Q: The target is tRNA 2-thiouridine synthesizing protein B from Glaciecola.

Target sequence: MLIVFLGSEYQSIPSILPKVEIDKPHAVIIAQHGVYQLNNILQELDDRHDIVIHALKRDLQAAGLLANFAEHDRVNIIDFEEFVRLSTQHSPCITLQ

Starting nanobody, numbered sequentially: EVQLQASGGGLVQAGGSLRLSCAASGSISHIYGMAWYRQSPGKERELVAKSIGSATKYADSVKGRFTISNDAAKNTVDLQMNSLKPEDTAVYYCNAEGYFRGRPPTEPAEVWGQGTQVTVSS

Folding the sequences together gives this model.
Amino acid sequence: MLIVFLGSEYQSIPSILPKVEIDKPHAVIIAQHGVYQLNNILQELDDRHDIVIHALKRDLQAAGLLANFAEHDRVNIIDFEEFVRLSTQHSPCITLQ
Amino acid sequence: EVQLQASGGGLVQAGGSLRLSCAASGSISHIYGMAWYRQSPGKERELVAKSIGSATKYADSVKGRFTISNDAAKNTVDLQMNSLKPEDTAVYYCNAEGYFRGRPPTEPAEVWGQGTQVTVSS
Repeated sequence: MLIVFLGSEYQSIPSILPKVEIDKPHAVIIAQHGVYQLNNILQELDDRHDIVIHALKRDLQAAGLLANFAEHDRVNIIDFEEFVRLSTQHSPCITLQ
Repeated sequence: EVQLQASGGGLVQAGGSLRLSCAASGSISHIYGMAWYRQSPGKERELVAKSIGSATKYADSVKGRFTISNDAAKNTVDLQMNSLKPEDTAVYYCNAEGYFRGRPPTEPAEVWGQGTQVTVSS
């Protein structure tokens, strides 16, 4: 499963998370205003190691947060091309505004 | 580079127990899955146990006797092997799936340990 978190409305990611799947991980992409929630999301997902966390570089830069997460082990910083590739690699895809 | 180091193998009598441990080190971003495989002489490598998050999967031949556990904070996976049989004799390999530094962030990779010998005598 892929979750795209835009952060314009508050929603708990755990409330909609799929169960752990043995065959492959799930993914979350943090974009737009969602970058301001990234620390909270990391805490909420601390025990869900089956969920891979990505954050859009441009949105981190625009928020002034890129340096805060550039070396974080849990966060994969991606560009738009990588975002599009991830959207083709996972199903279903759910967007949280 | 990422390396897996397995330990805990050895010689044990049938009915005995061993605990294998595997630790990942190096340029790791996030490991989401770890597993144990084994290979006996003249046979293909087979899955023994797999862990992704809280989910686990076991080969039918080891269910109820082996337990996989992981510690994601330390990037380690253990295999507790109880009620060992001569047919469990093999080289045991640990395996990790994840995202590693210096690789594309959308492309997970798989890495293998060197293996550890387990010998179960009758």

All structures and binding effects here are computed estimates, untested by experiment.

Would K50W be a step backward for this binder?

A: Yes, predicted binding worsens sharply. The binder's Lys50, in CDR2, lies against the target's Ile22, and with tryptophan the mutant has no reliable docking arrangement. A rigid double ring may fit poorly where a slender, flexible chain sat.

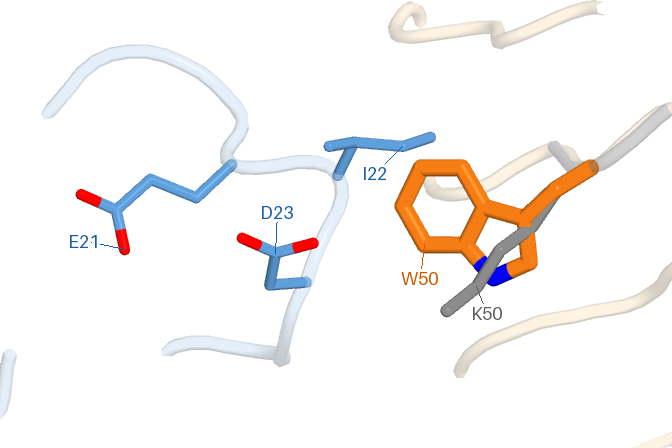
K50W laid onto the earlier design's pose near Glu21, Ile22 and Asp23, with the old side chain gray, the new one orange and target residues blue. Each close-up shows one of several predicted models, with close polar atoms joined by dashes; the description keeps to bonds found in a majority of the models.

Q: Does H30Q leave binding intact?

A: No, it is predicted to impair binding severely. His30, in CDR1, hydrogen-bonds to the backbone of the target's His49 and rests against that residue and Arg74. The mutant cannot be placed with confidence. Glutamine can also hydrogen-bond, so the flat ring may be what matters.

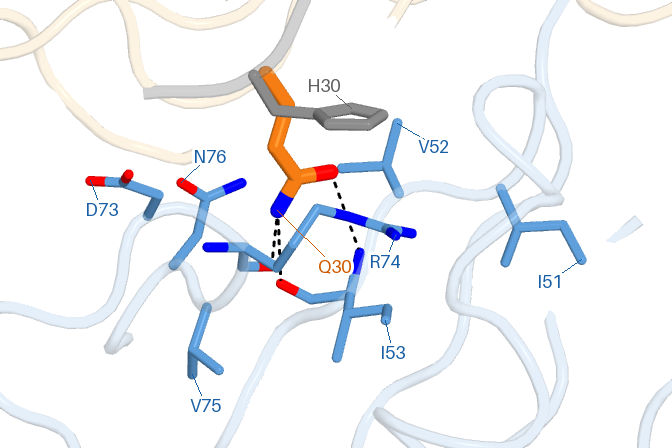
H30Q with target residues including Val52, Asp73 and Arg74.

Q: Up, down, or flat: binding after I28L?

A: Flat, by prediction. Either side chain at this CDR1 position only grazes the target's Asp73, so a change in branching probably matters little. The binder's Arg101 gains a salt bridge to the target's Glu71 without evident benefit, and the starting design remains the incumbent.

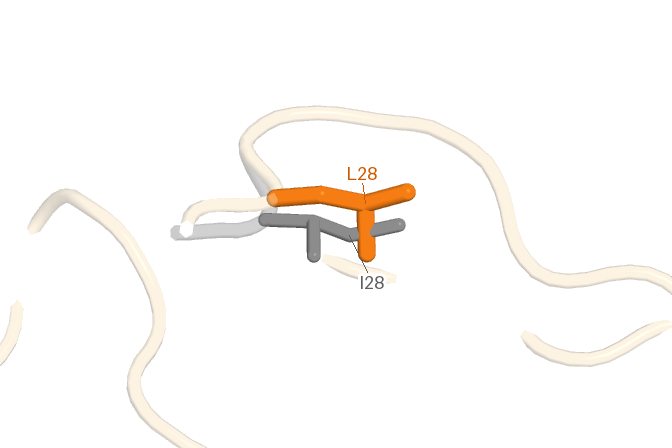
I28L, with no target residue near enough to be drawn.

Q: After the G53N replacement, does binding to the target go down?

A: Yes, the modeled binding goes down. Gly53, in CDR2, just brushes the target's Val20 and Asp50, and the asparagine mutant finds no dependable fit. The loop may need glycine's small size or its backbone freedom.

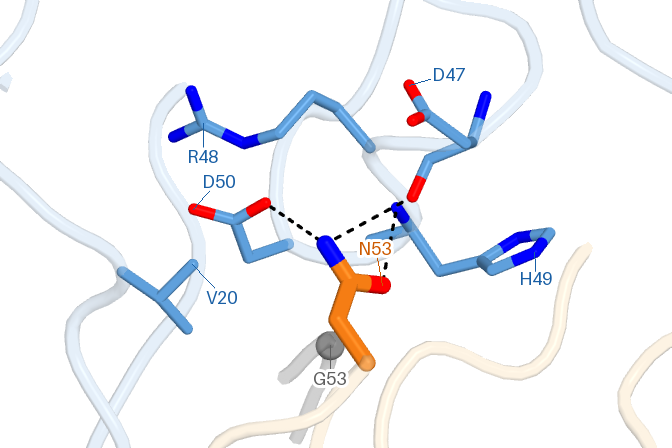
G53N near the target's Val20, His49 and Asp50.

Q: What's A55S likely to do to binding?

A: Likely diminish it greatly. The methyl group of Ala55, in CDR2, nestles against the target's Val20 and Ile22. With serine, the modeled complex becomes uncertain. A hydroxyl plausibly suits those oily neighbors less well.

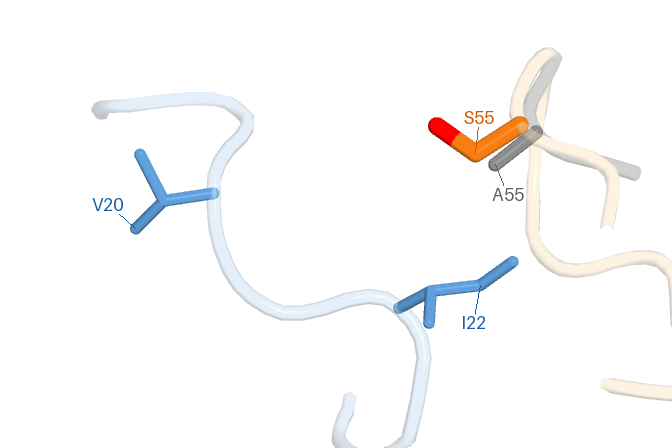
A55S beside the target's Val20 and Ile22.

Q: So if I introduce I31L, does binding go down?

A: Yes, it drops steeply in the prediction. Ile31, in CDR1, has only glancing contact with the target's His49, yet the mutant has no convincing binding mode. The contacts don't explain this, though isoleucine might help shape the loop.

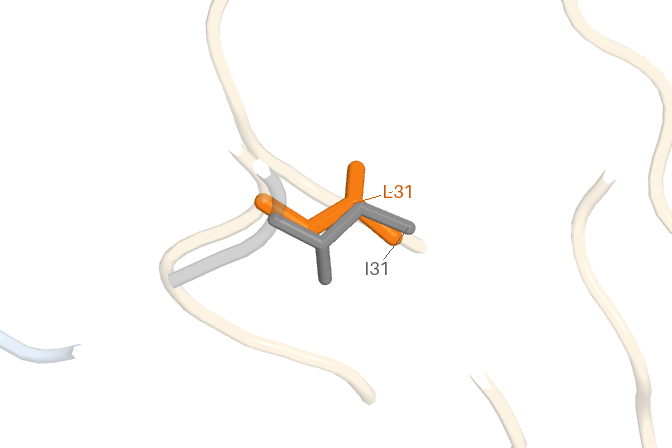
I31L, with no target residue within drawing range.

Q: Would Y99L set this binder back?

A: Yes, a long way, according to the prediction. Tyr99, in CDR3, leans on the target's Val52, while the leucine mutant cannot be docked reliably. Leucine is hydrophobic too, which suggests that tyrosine's shape or hydroxyl contributes something more.

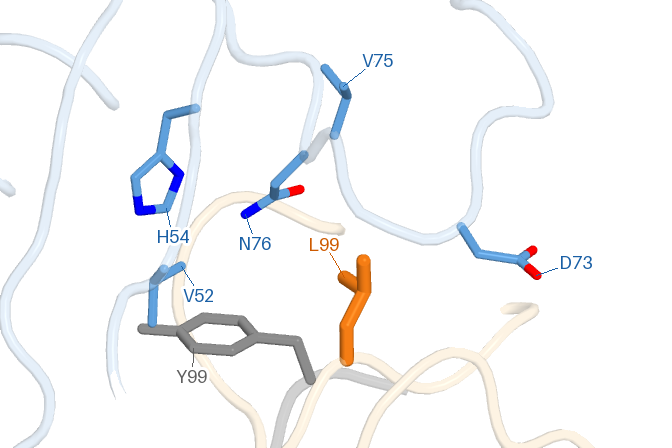
Y99L near the target's Val52, His54 and Asn76.

Q: Do G53F and A55E together leave binding intact?

A: No, they badly impair computed binding, leaving no trustworthy complex. In CDR2, a large ring replaces the glycine skimming the target's Val20 and Asp50, and a charge replaces the alanine against its Val20 and Ile22. Either could be responsible, since gentler replacements at both positions already fare poorly.

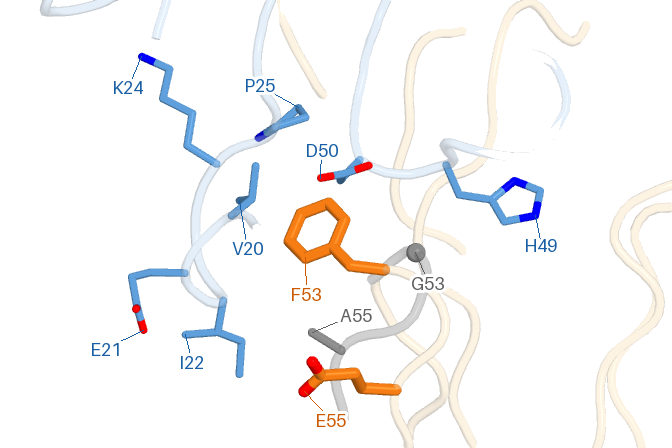
G53F and A55E with target residues including Val20, Ile22 and Asp50.

Q: Is binding up, down, or flat after I52L?

A: Up, in the prediction. Ile52, in CDR2, touches the target's Ile22 and Asp50. Leucine keeps those partners and also reaches Lys24 and Pro25. Branching farther from the backbone seems to let it fill this loop's surface better. This mutant becomes the incumbent.

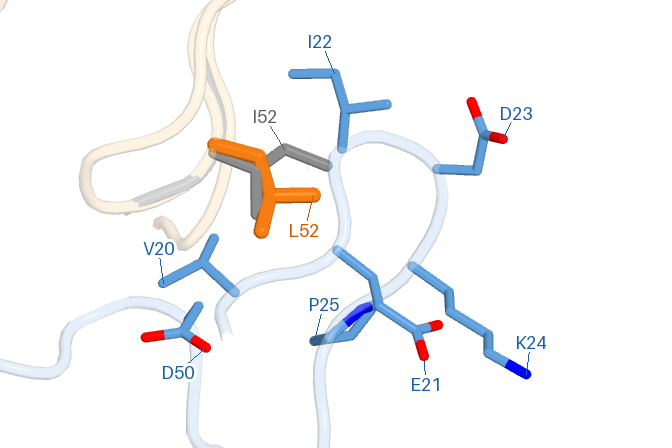
I52L among the target's Ile22, Lys24, Pro25 and Asp50.

Q: After S29D and Y99W, does binding go down?

A: Yes, predicted binding falls far below the incumbent's, with no clear docking arrangement. Ser29, in CDR1, hydrogen-bonds to the backbone of the target's Asp73, which could repel an incoming aspartate. Tryptophan may also be too bulky where Tyr99 meets the target's Val52. The two effects cannot be separated.

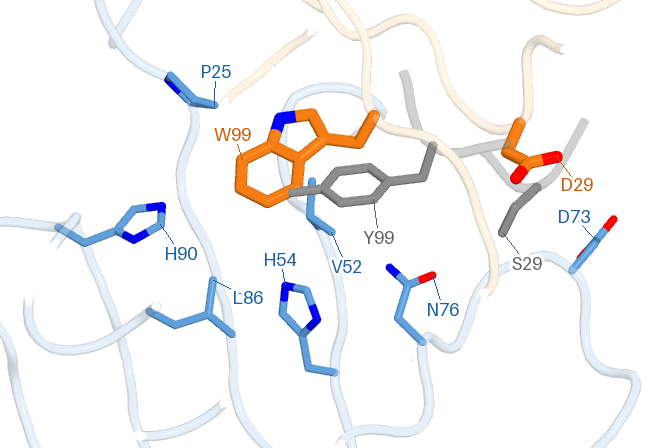
S29D and Y99W with target residues including Val52, Asp73 and Asn76.

Q: What's L52K likely to do to binding?

A: Likely weaken it drastically. The binder's Leu52 fits among the target's Ile22, Lys24, Pro25 and Asp50, but the lysine mutant has no credible placement. Although Asp50 offers an opposite charge, this pocket appears to favor a compact hydrocarbon.

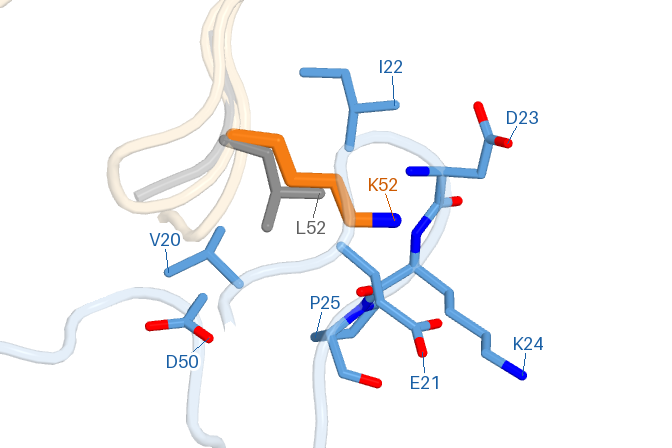
L52K laid onto the earlier design's pose, near the target's Ile22, Lys24, Pro25 and Asp50.

Q: If I introduce K50L, does binding drop?

A: Yes, the predicted drop is large. In the incumbent, Lys50 both lies along the target's Ile22 and hydrogen-bonds to its backbone. Leucine's side chain cannot make that bond, and the mutant's position becomes uncertain. Since tryptophan also fares badly, lysine's reach and polar tip both seem useful.

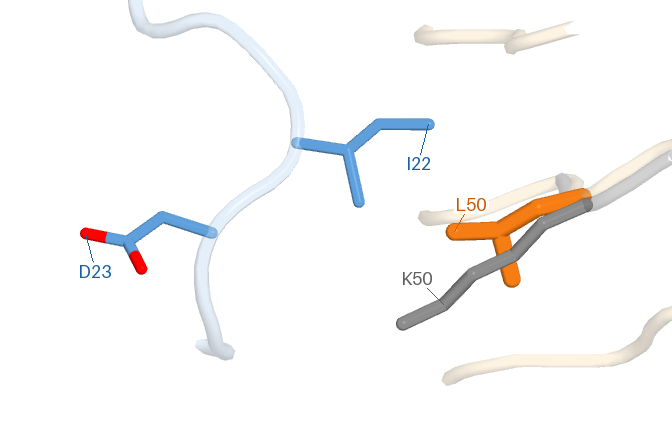
K50L beside the target's Ile22 and Asp23.

Q: Would G33A with T106H be a step backward?

A: No, a predicted step forward. Position 33, in CDR1, has no lasting target contact before or after. In CDR3, Thr106 touches the target's Glu82 and Leu86 and hydrogen-bonds to Arg85, whereas histidine keeps only Glu82. The binder's Pro105 also loses contact with the target's Ile78 and Glu82, while its His30 gains a hydrogen bond to the target's Arg74.

These mixed changes don't readily explain the gain. Alanine might steady CDR1, but neither replacement can be credited alone. Both carry forward with I52L as the new incumbent.

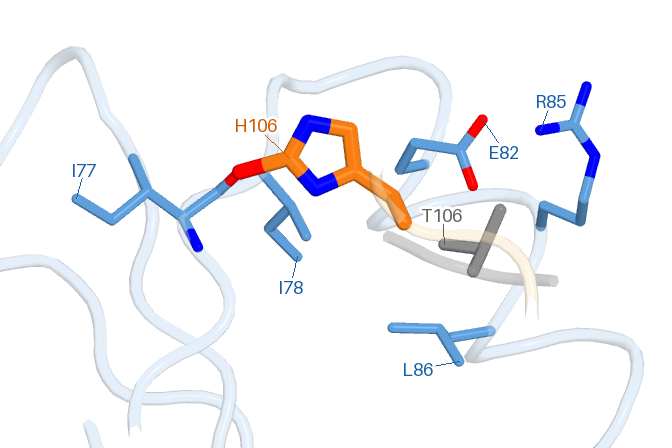
T106H near the target's Ile78, Glu82, Arg85 and Leu86.

Q: Does binding survive H30E with L52N?

A: No, it is predicted to suffer heavily, and no reliable complex emerges. Glutamate removes the binder's ring that touches and hydrogen-bonds to the target's His49 and Arg74. Asparagine puts a polar amide where Leu52 meets the target's Val20, Ile22, Lys24, Pro25 and Asp50. Either loss could account for it.

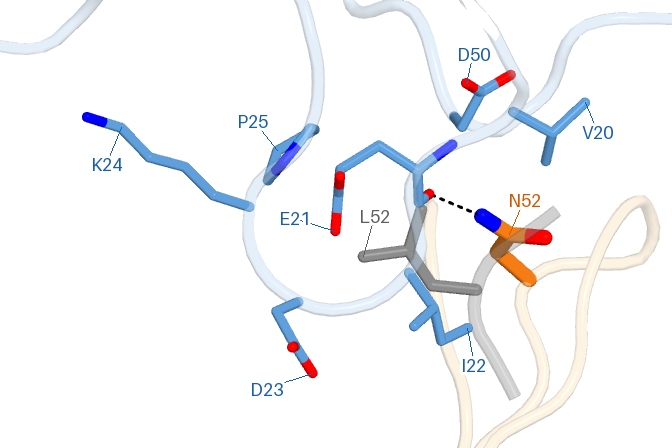
L52N with the target's loop from Val20 to Pro25, and Asp50.

Q: Up, down, or flat with Y99P?

A: Down, as modeled. The incumbent's Tyr99 spans the target's Val52, His54 and Asn76, and proline retains only Asn76. The binder's His30 loses its hydrogen bond to the target's Arg74. New contacts form, from the binder's His30, Pro105 and His106 to the target's Val52, Ile78 and Leu86 respectively, but apparently cannot make up for the losses.

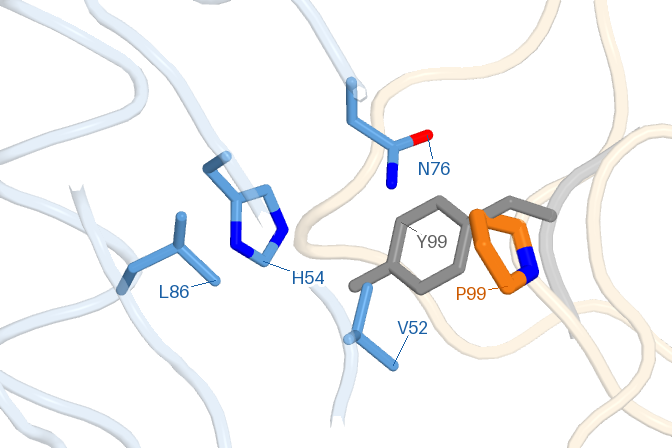
Y99P near the target's Val52, His54, Asn76 and Leu86.

Q: After S29F and Y99R, is binding lower?

A: Yes, far lower in the prediction, with the docking left unresolved. Phenylalanine lacks the hydroxyl that the binder's Ser29 can offer the target's Asp73 backbone. Arginine puts a flexible, charged chain where Tyr99 covers the target's Val52, His54 and Asn76. Their shares of the loss are unknown.

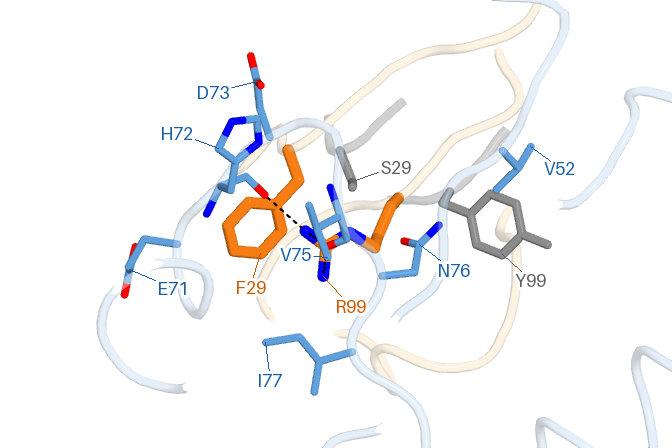
S29F and Y99R with target residues including Val52, Asp73 and Asn76.

Q: What are L52W and Y99L likely to do?

A: Likely reduce binding a great deal. The mutant has no well-defined fit. Tryptophan may overfill Leu52's place by the target's Ile22 and Pro25, but Y99L, which removes the ring over the target's Val52, is already very unfavorable alone in the starting design. This pair therefore says little about tryptophan itself.

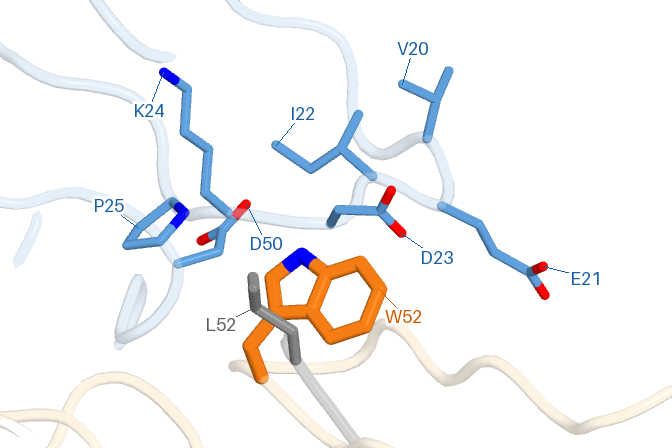
L52W among target residues including Ile22, Lys24, Pro25 and Asp50.

Q: So if I introduce A55S and E110D, does binding go down?

A: Yes, it is expected to drop. At binder position 55, serine still touches the target's Val20 and adds a hydrogen bond to its backbone, but loses alanine's contact with Ile22. Position 110, in CDR3, has no persistent target contact either way. The earlier A55S mutant makes serine the likelier cause, suggesting that the new bond doesn't repay the lost hydrophobic contact.

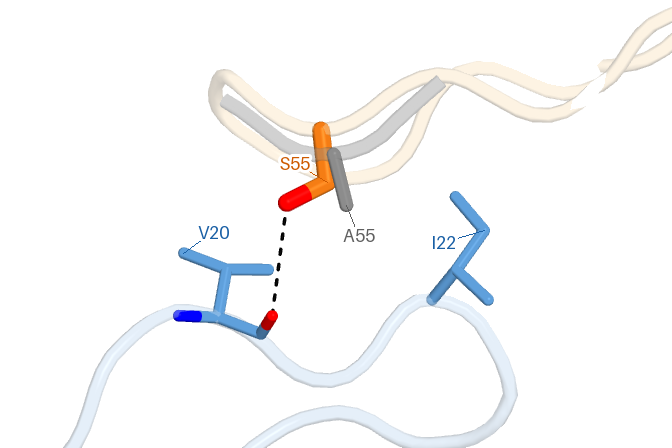
A55S next to the target's Val20 and Ile22.

Q: Which design comes out best overall?

A: The incumbent carrying G33A, I52L and T106H. It is predicted to bind far better than the starting nanobody, though confidence in its modeled interface is only moderate.

Final sequence: EVQLQASGGGLVQAGGSLRLSCAASGSISHIYAMAWYRQSPGKERELVAKSLGSATKYADSVKGRFTISNDAAKNTVDLQMNSLKPEDTAVYYCNAEGYFRGRPPHEPAEVWGQGTQVTVSS

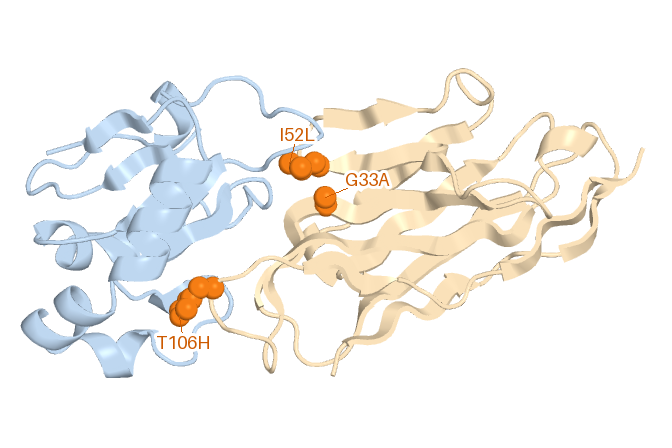
The whole final complex, with the target pale blue, the binder pale orange and side chains that differ from the start as orange spheres.

Q: What does this target want from a binder?

A: The predictions favor a close, largely nonpolar fit between CDR2 and the target's loop from Val20 to Pro25. On the binder, that means leucine at 52, alanine at 55, glycine at 53, and Lys50 reaching the backbone of the target's Ile22.

In CDR1, they favor His30 against the target's His49 and Arg74, with Ile31 kept beside it. Ser29 bonds to the target's Asp73 backbone, though it is never varied alone. In CDR3, they favor tyrosine at 99, across the target's Val52, His54 and Asn76, while Ala33 and His106 are supported only as a pair. The modeled interface also uses the binder's Tyr32 against the target's Pro25 and Val52, and its Arg101 in a salt bridge with the target's Asp73, neither of which is varied.

The predictions argue against polar or charged side chains at binder positions 52 and 55, added bulk at 53, hydrophobic substitutes for Lys50, and giving up the aromatic rings at 30 and 99.